# Recognizing a strand and a helix with a nanobody

An exposed strand asks a binder for well-aligned backbone hydrogen bonds, a hydrophobic patch asks for a complementary shape, and carboxylates ask for water or a polar partner. This site on a bacterial NADH:ubiquinone oxidoreductase 30kDa subunit domain-containing protein posed all three problems to a nanobody. Every complex described here was modeled, and every binding outcome was predicted from those models rather than measured.

Target sequence: MIKIEVSLENVRDKIKEFYKEKEWHFLTLNGVALEDNKVEIQWIFSKYEAMDEVVVFYAKIKYSEIVPSIVDIIPSAIISQREIVDMFGVEVEGSEKGLYLDEDSELRPLSCTVN

Starting nanobody: EVQLVESGGGLVEAGGSLRLSCVASGLTVSNYVMAWFRQVPGQEREFVSHIAPGGGHTYYADSVKGRFTISRDNAKNAMYLQMNELKPDDTAVYYCAATRLISSLNLLAGGYDFWGQGTQVTVSS

Backbone model:
């Protein structure tokens, strides 16, 4: 397992340079609660042909910070992004808000059916 | 060293209310995902509710939504479950649990690091 420290400002660029659709699977967006009202956000990838090869991009942030969306890079990330927002209240900049580049304006807004 | 101690269980008639408490030592409740689970003998533990660290975002199983309210008191290092409109189907041992992991997969599987001893809730017809 390889861990790569990133910032919220550079994580999209780092993932964009790293991600090859045929080589890497995006597994999930995860979090680990830290002390002092902080959380380690984790973007987890495994290699298609060697599933024991794992790369984790991580950033240690405050809960008030907004995690950038990677759905325009990796459409399947929308599922784990929606879940971490809905179940835990982590703030993720999503396609439904229109708060980022709109080249993919056809992306569906994040929707949660949790009542 | 970590202890989670539940209290407030008991016998109540259907339609009644109970308030469960979970007092923690060895961890700070505001730094953890704090949860309630329940278990009927011979069945798997069932997720009831959690309160997330940070802003205290809450999440509920469909079976209790609108009837149960989770909360925490950081000054007392405690978590609560207010249970209203109780039904016989709510009869179970209720457990307090804690983890630092923010993942829906672990929450559904009951992958918590620390567990209390449980408190019995019995709802009669």
């Amino acid at each position: 397992m390889i861990k790569i420290e990133v910032s919220l400002e550079n994580v999209r660029d780092k993932i964009k340079e790293f991600y090859k659709e045929k080589e890497w699977h995006f597994l999930t967006l995860n979090g680990v609660a830290l002390e002092d009202n902080k959380v380690e956000i984790q973007w987890i990838f495994s290699k298609y042909e060697a599933m024991d090869e794992v790369v984790v991009f991580y950033a240690k942030i405050k809960y008030s910070e907004i995690v950038p969306s990677i759905v325009d890079i990796i459409p399947s990330a929308i599922i784990s992004q929606r879940e971490i927002v809905d179940m835990f209240g982590v703030e993720v900049e999503g396609s439904e808000k229109g708060l980022y580049l709109d080249e993919d304006s056809e992306l569906r807004p994040l929707s949660c059916t949790v009542n | 060293e970590v202890q989670l101690v539940e209290s407030g269980g008991g016998l109540v008639e259907a339609g009644g209310s109970l308030r469960l408490s979970c007092v923690a030592s060895g961890l700070t409740v505001s730094n953890y995902v704090m949860a309630w689970f329940r278990q009927v003998p011979g069945q798997e533990r069932e997720f009831v509710s959690h309160i997330a660290p940070g802003g205290g975002h809450t999440y509920y199983a469909d079976s209790v939504k609108g009837r149960f309210t989770i909360s925490r008191d950081n000054a007392k290092n405690a978590m609560y479950l207010q249970m209203n409109e109780l039904k016989p189907d709510d009869t179970a041992v209720y457990y307090c649990a804690a983890t630092r992991l923010i993942s829906s997969l672990n929450l559904l599987a009951g992958g918590y690091d620390f567990w209390g001893q449980g408190t019995q809730v019995t709802v009669s017809s």

Numbering runs sequentially along each chain, without an antibody scheme. At the start, binder R100 and I102 in CDR3 paired with the target strand's backbone at A33 and G31. Binder V33, H50, A52, H57, Y59 and L107 gathered around M87 and F88 of the target helix. This design was the first lead, and each candidate was built on and compared with the current lead.

## Along the strand and around the helix

The first candidate combined N31S, L101G and I102L. In CDR1, N31 had grazed target residues A33 to D36. In CDR3, L101 had skimmed the strand, while I102 bonded to target G31 and packed against G31, A33, Y63, I84 and F88. Computed binding fell sharply. The nanobody shifted, S31 hydrogen-bonded to target E35, and L102 lay on target M87 without its strand bond. Losing that anchor probably mattered, though no mutation was tested alone.

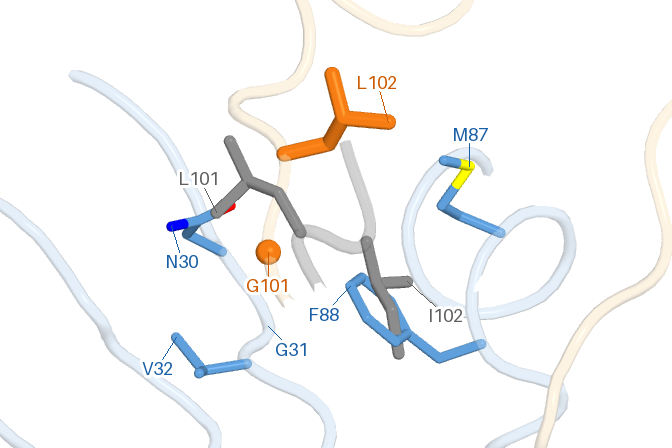
I102L and L101G near target G31, V32, M87 and F88, with the old binder laid onto the new pose (old side chains gray, new ones orange, target residues blue). These views use one predicted model apiece and draw its polar contacts as dashes; some don't hold up in repeat predictions, and the text doesn't count them.

S103M and L107F enlarged two CDR3 residues, of which S103 had hydrogen-bonded to target N30 and L107 had rested on target M87. The pair was predicted to be strongly deleterious. The nanobody could not be placed reliably, so crowding by the larger side chains remained only a guess.

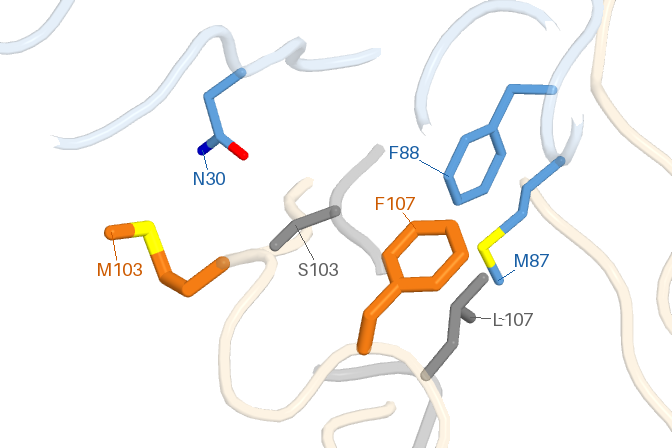
L107F and S103M near target N30, M87 and F88, with the variant laid onto the earlier pose.

Next came V33Y, H57Y and I102V, one in each CDR. All three original residues had touched target F88, and H57 and I102 had also bonded to the backbone of target D86 and G31, respectively. Predicted affinity was far lower, and no dependable binding geometry emerged. Two tyrosines may have overfilled the space around the helix.

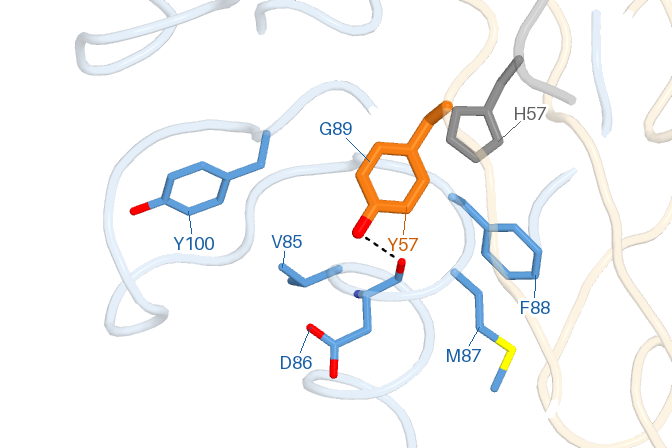
H57Y beside target D86, M87, F88 and G89.

## The acidic rim and neighboring contacts

G55R added a charged side chain at a CDR2 position with no lasting target contact, while S103G removed the hydroxyl that had bonded to target N30. Computed binding went up, and this candidate became the current lead. R55 formed a salt bridge with target E91. G103 only brushed target N30 and F88, and binder S104 lost its hydrogen bond to target E83 and its packing on M87. The new charge pair plausibly outweighed these losses.

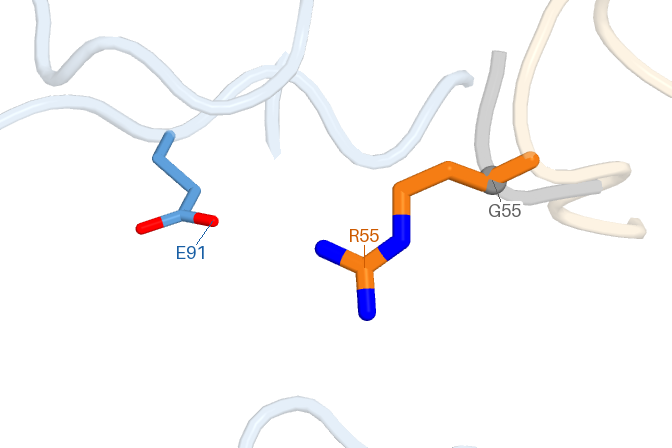
G55R and target E91.

N31P, A52V and G54K followed. Binder N31 had been lying against target E35, A52 against F88, and G54 loosely beside N37 and Y63. The set was predicted to be very harmful and gave no trustworthy complex. Proline restricts a backbone, replacing glycine removes flexibility, and valine needs more room than alanine, so several explanations were possible.

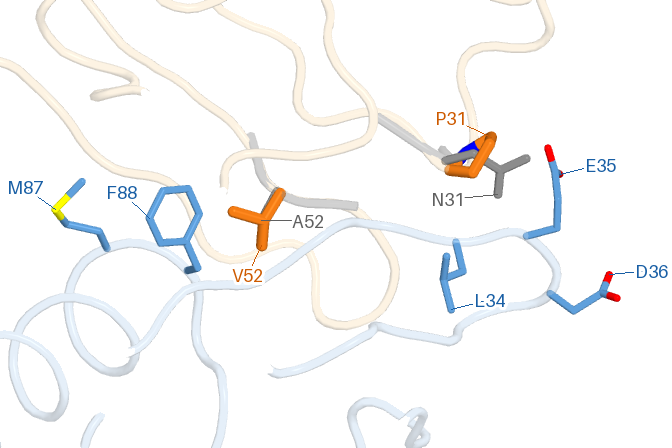
N31P and A52V near target E35, M87 and F88, with the variant superimposed on the earlier pose.

G103S restored serine where glycine had lightly touched target N30 and F88, and G110S altered a CDR3 position with no steady partner. The combination was predicted to be roughly neutral and was not kept. S103 grazed target N30, M87 and F88 without recovering its hydrogen bond, and S110 stayed unengaged. Glycine and serine thus seemed about equally suitable at position 103.

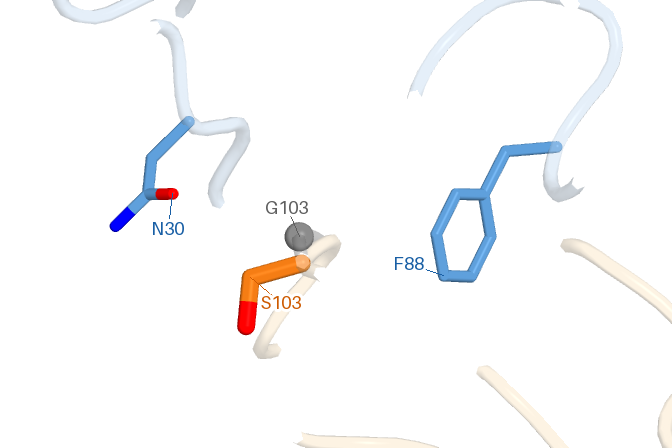
G103S beside target N30 and F88.

G103S then returned with S104A and Y112W. Binder G103 had only its faint contacts, S104 had scarcely reached target E83, and Y112 had no persistent contact. These mutations were predicted to be beneficial, and all three entered the current lead. A104 packed against target E83, while S103 remained peripheral and W112 found no steady partner. A methyl group may have suited position 104 better than an unpaired hydroxyl, although tryptophan could have helped indirectly by supporting the loop.

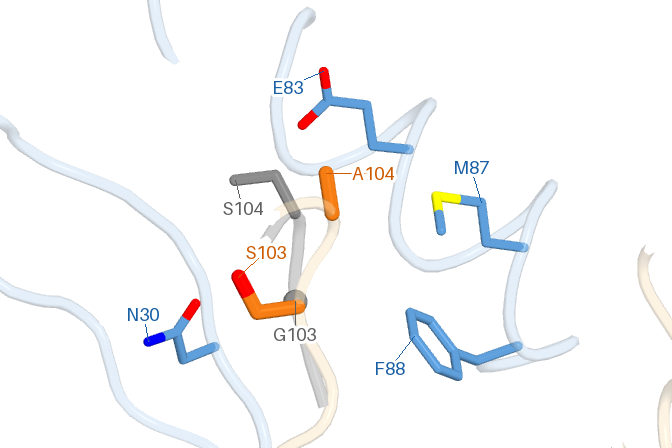
G103S and S104A with target N30, E83, M87 and F88.

Another candidate paired R55G with L101Y. Binder R55 had held the salt bridge to target E91, and L101 had brushed target N30 and G31. Computed binding dropped steeply. Y101 packed against target V32 and binder I102 regained target Y63, but the salt bridge vanished, as did a hydrogen bond from binder R100 to the backbone of target A33. The added packing apparently could not replace those polar interactions.

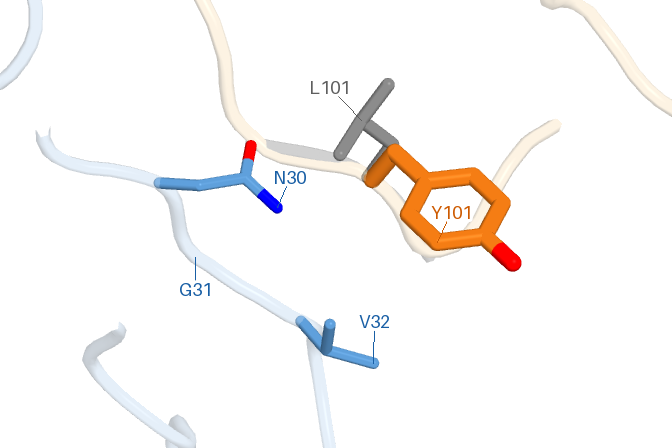
L101Y alongside target N30, G31 and V32.

N31S, T58P and N106L were spread across the three loops. N31 had leaned on target E35 and N106 on target F88, while T58 had no regular contact. Predicted affinity was much lower. L106 still met target F88, but S31 only skimmed E35. Although some contacts were gained elsewhere, binder H50 lost its bond to the backbone of target M87, and I102 left target A33. Proline may have distorted CDR2, since a residue need not touch the target to affect its neighbors.

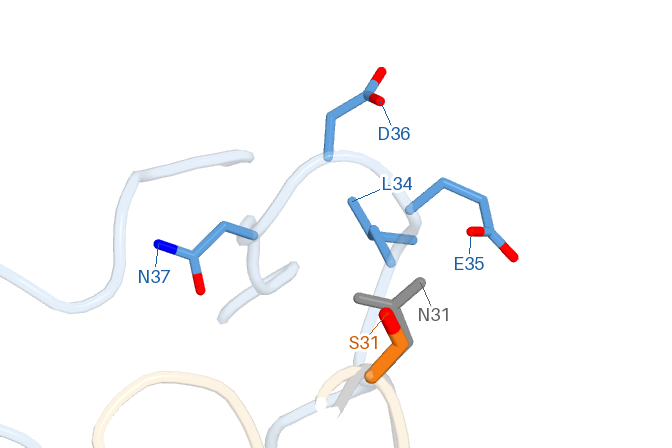
N31S near target L34, E35, D36 and N37.

## The surface around target Y63

G56D, I102M and L105A were tested together. Neither G56 nor L105 had engaged the target steadily, whereas I102 had bonded to target G31 and packed against G31, A33, I84 and F88. The candidate was predicted to be helpful and became the current lead. M102 kept the backbone bond and reached target V39 and Y63 while giving up I84. Binder P53 lost its packing on target A33, as did A104 on E83. Flexible, unbranched methionine probably fitted this hydrophobic surface better, though D56 and A105, still without partners, may have contributed indirectly.

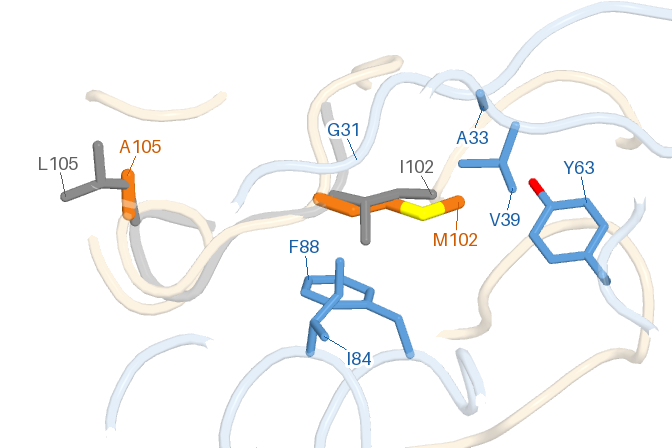
I102M and L105A with target G31, A33, V39, Y63, I84 and F88.

P53G, G54E and R55I rewrote a stretch of CDR2. P53 had rested on target Y63, G54 had grazed N37 and Y63, and R55 had by now added packing on Y63 and a bond to its backbone to the E91 salt bridge. Computed binding went down. E54 packed against target N37 and Y63, but G53 hardly reached Y63, I55 disengaged, and binder A52 lost target F88. The loss of arginine's interactions was a likely contributor.

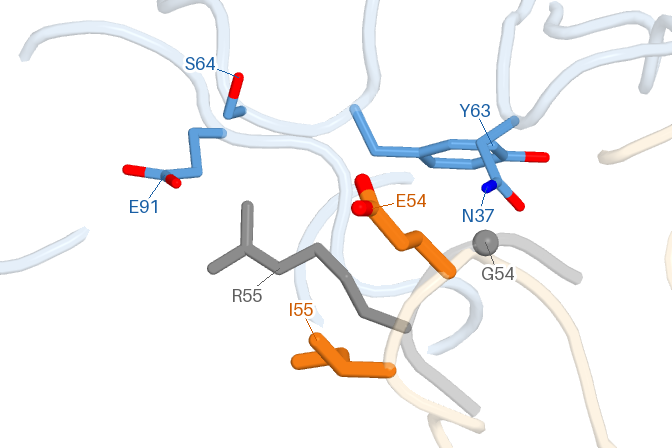
R55I and G54E near target N37, Y63, S64 and E91.

## The helix face and the strand at target N30

Y59I, L101N and S103M involved both surfaces. Binder Y59 had covered target D86 and M87, L101 had packed against N30, and S103 had brushed N30, M87 and F88. The set was predicted to be deleterious. In a shifted pose, I59 met target M87, C112 and V114, and both N101 and the backbone of M103 hydrogen-bonded to target N30. Binder M102 traded target A33 and V39 for I84 and V90, suggesting that the new bonds came at the expense of the original fit.

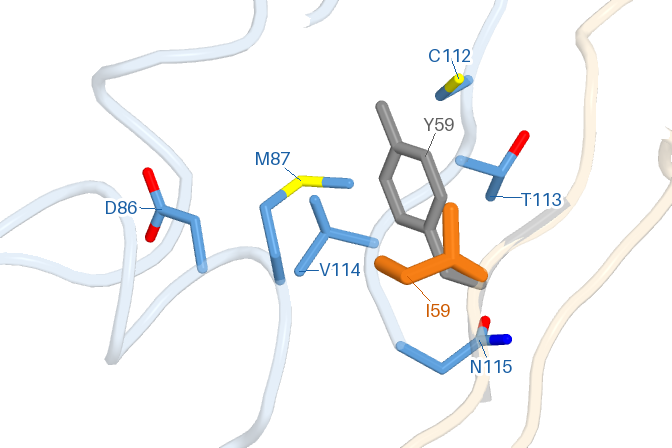
Y59I with target D86, M87, C112 and V114, the old binder overlaid on the new pose.

P53L, R55S and H57M all fell in CDR2. P53 and R55 had engaged target Y63, R55 had paired with E91, and H57 had bonded to the D86 backbone while lying against M87, F88 and G89. Predicted affinity was far lower, and modeling did not settle on a credible arrangement. Serine cannot form the salt bridge, and methionine lacks histidine's side-chain hydrogen-bond donor, which may have loosened the loop at both places.

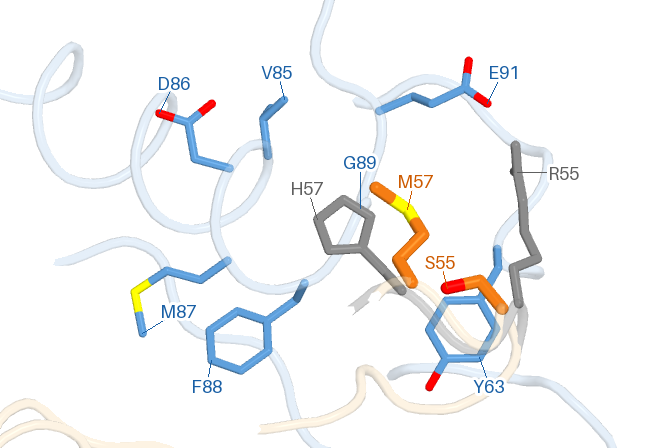
H57M and R55S near target Y63, D86, F88 and E91, with the variant placed on the earlier pose.

P53L also appeared with L101G and S103D. P53 had contacted target Y63, while L101 had packed against target N30 and S103 had grazed it. Computed binding went down markedly. The nanobody moved, and the backbones of L53 and G54 bonded to that of target F88. Binder H50 switched its hydrogen bond from target M87 to D86, H57 lost its own, and G101 and D103 made only glancing contacts. As in the first candidate, glycine at 101 may have let CDR3 slip.

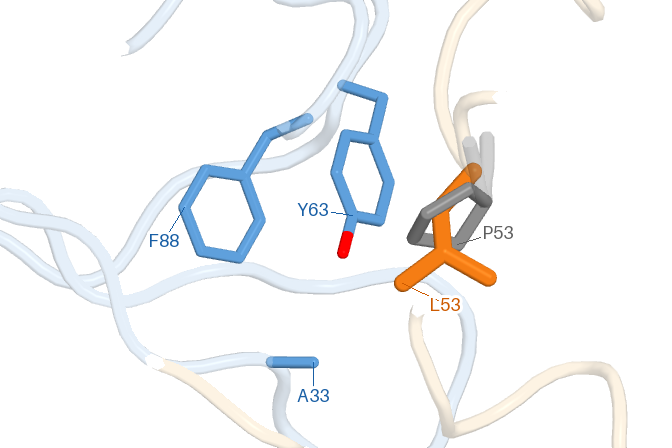
P53L near target A33, Y63 and F88, with the old binder superimposed on the new pose.

## The hydrophobic center and its edges

H50Q and M102N changed two central residues. H50 had bonded to the backbone of target M87 and packed against M87 and F88, while M102 had spanned target G31, A33, V39, Y63 and F88. The pair was predicted to be highly deleterious. Both hydrogen bonds to the target backbone survived, and N102 added one to Y63, but Q50 no longer packed against M87, nor N102 against A33 and V39. Hydrogen bonding seemed a poor substitute for nonpolar contact here.

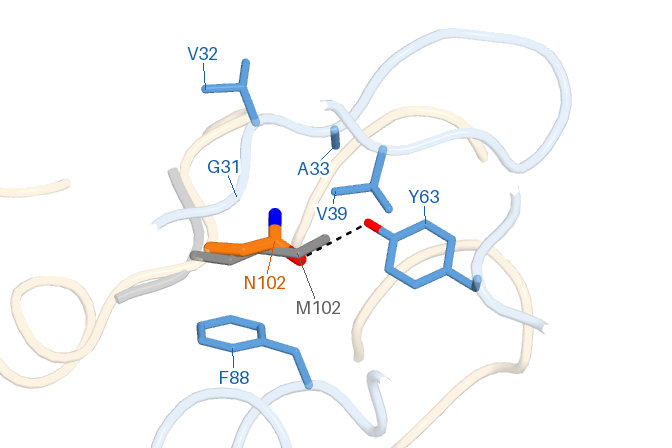
M102N among target G31, A33, V39, Y63 and F88.

In the candidate carrying N31D, S103D and L107I, the old residues had touched target E35, the area around N30 (lightly) and M87, respectively. The mutations were predicted to be very harmful. I107 kept target M87 and D103 stayed marginal, but D31 placed a carboxylate close to that of target E35. Binder Y59 also lost target D86, and N106 lost F88. Charge repulsion was a reasonable, though unisolated, cause.

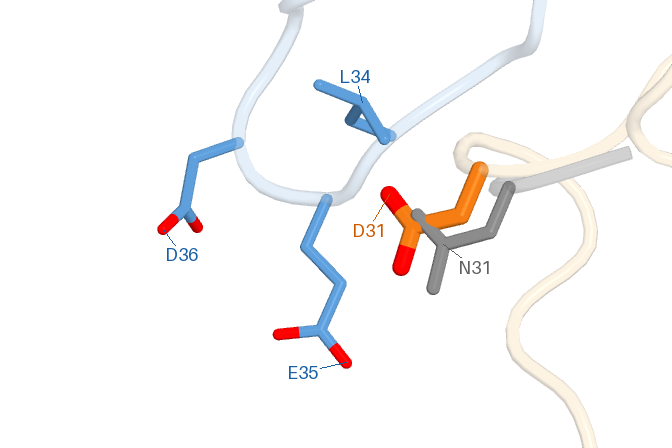
N31D beside target L34, E35 and D36.

A52L, Y59V and N106T altered the covering of the helix, where A52 and N106 had met target F88 and Y59 had lain across D86 and M87. Computed binding fell greatly, and no reliable pose was found. As with valine earlier, position 52 may have lacked room for a larger residue, but both changes came with other mutations.

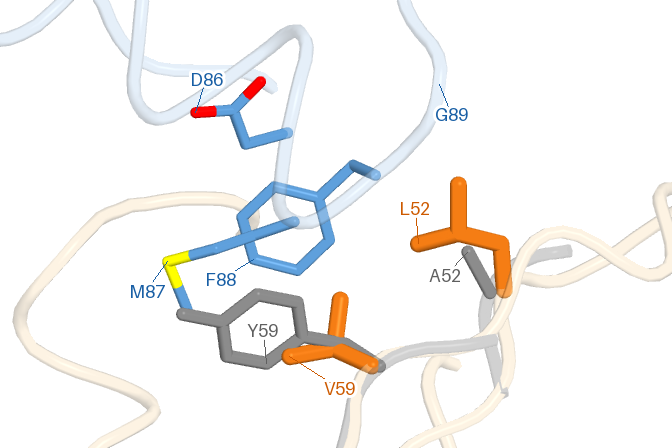
Y59V and A52L near target D86, M87 and F88, with the variant overlaid on the earlier pose.

## The interface as a whole

The best design overall was the lead formed by adding G56D, I102M and L105A. It also carried G55R, S104A and Y112W, with position 103 back at serine, and its predicted affinity was far higher than that of the start. Its interface was modeled with confidence.

Final nanobody: EVQLVESGGGLVEAGGSLRLSCVASGLTVSNYVMAWFRQVPGQEREFVSHIAPGRDHTYYADSVKGRFTISRDNAKNAMYLQMNELKPDDTAVYYCAATRLMSAANLLAGGWDFWGQGTQVTVSS

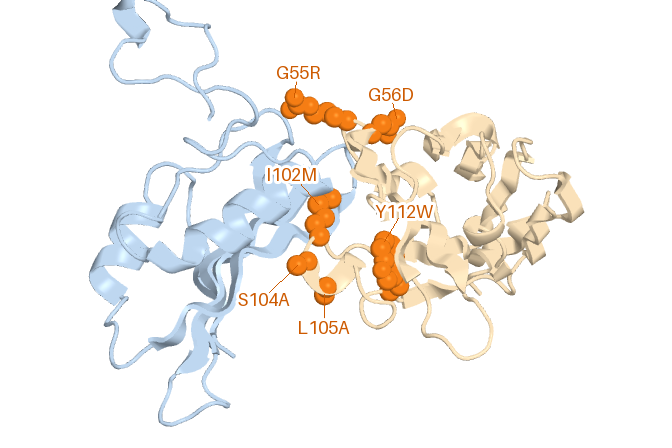
The whole final complex, with the target pale blue, the binder pale orange and side chains that differ from the start as orange spheres.

The predictions favored a binder that paired with the target strand through the backbones of R100 and residue 102, with a long nonpolar side chain such as methionine at 102. Around target M87 and F88, they favored keeping binder V33, a small A52, an aromatic Y59, N106 and L107, with H50 and H57 bonding to the helix backbone. At the rim, the preferred design had P53 against target Y63, arginine at 55 for target E91, a neutral N31 beside target E35, leucine at 101, and small uncharged residues at 103 and 104.

The predictions disfavored acidic residues at binder positions 31 and 103, extra bulk at 33 or 52, glycine at 101, a short polar residue at 102, and replacement of P53, R55 or either histidine. Because the mutations came in groups, each of these preferences was an inference. Across the candidates, new contacts rarely raised computed binding when they came at the cost of the strand pairing, the central packing or the salt bridge.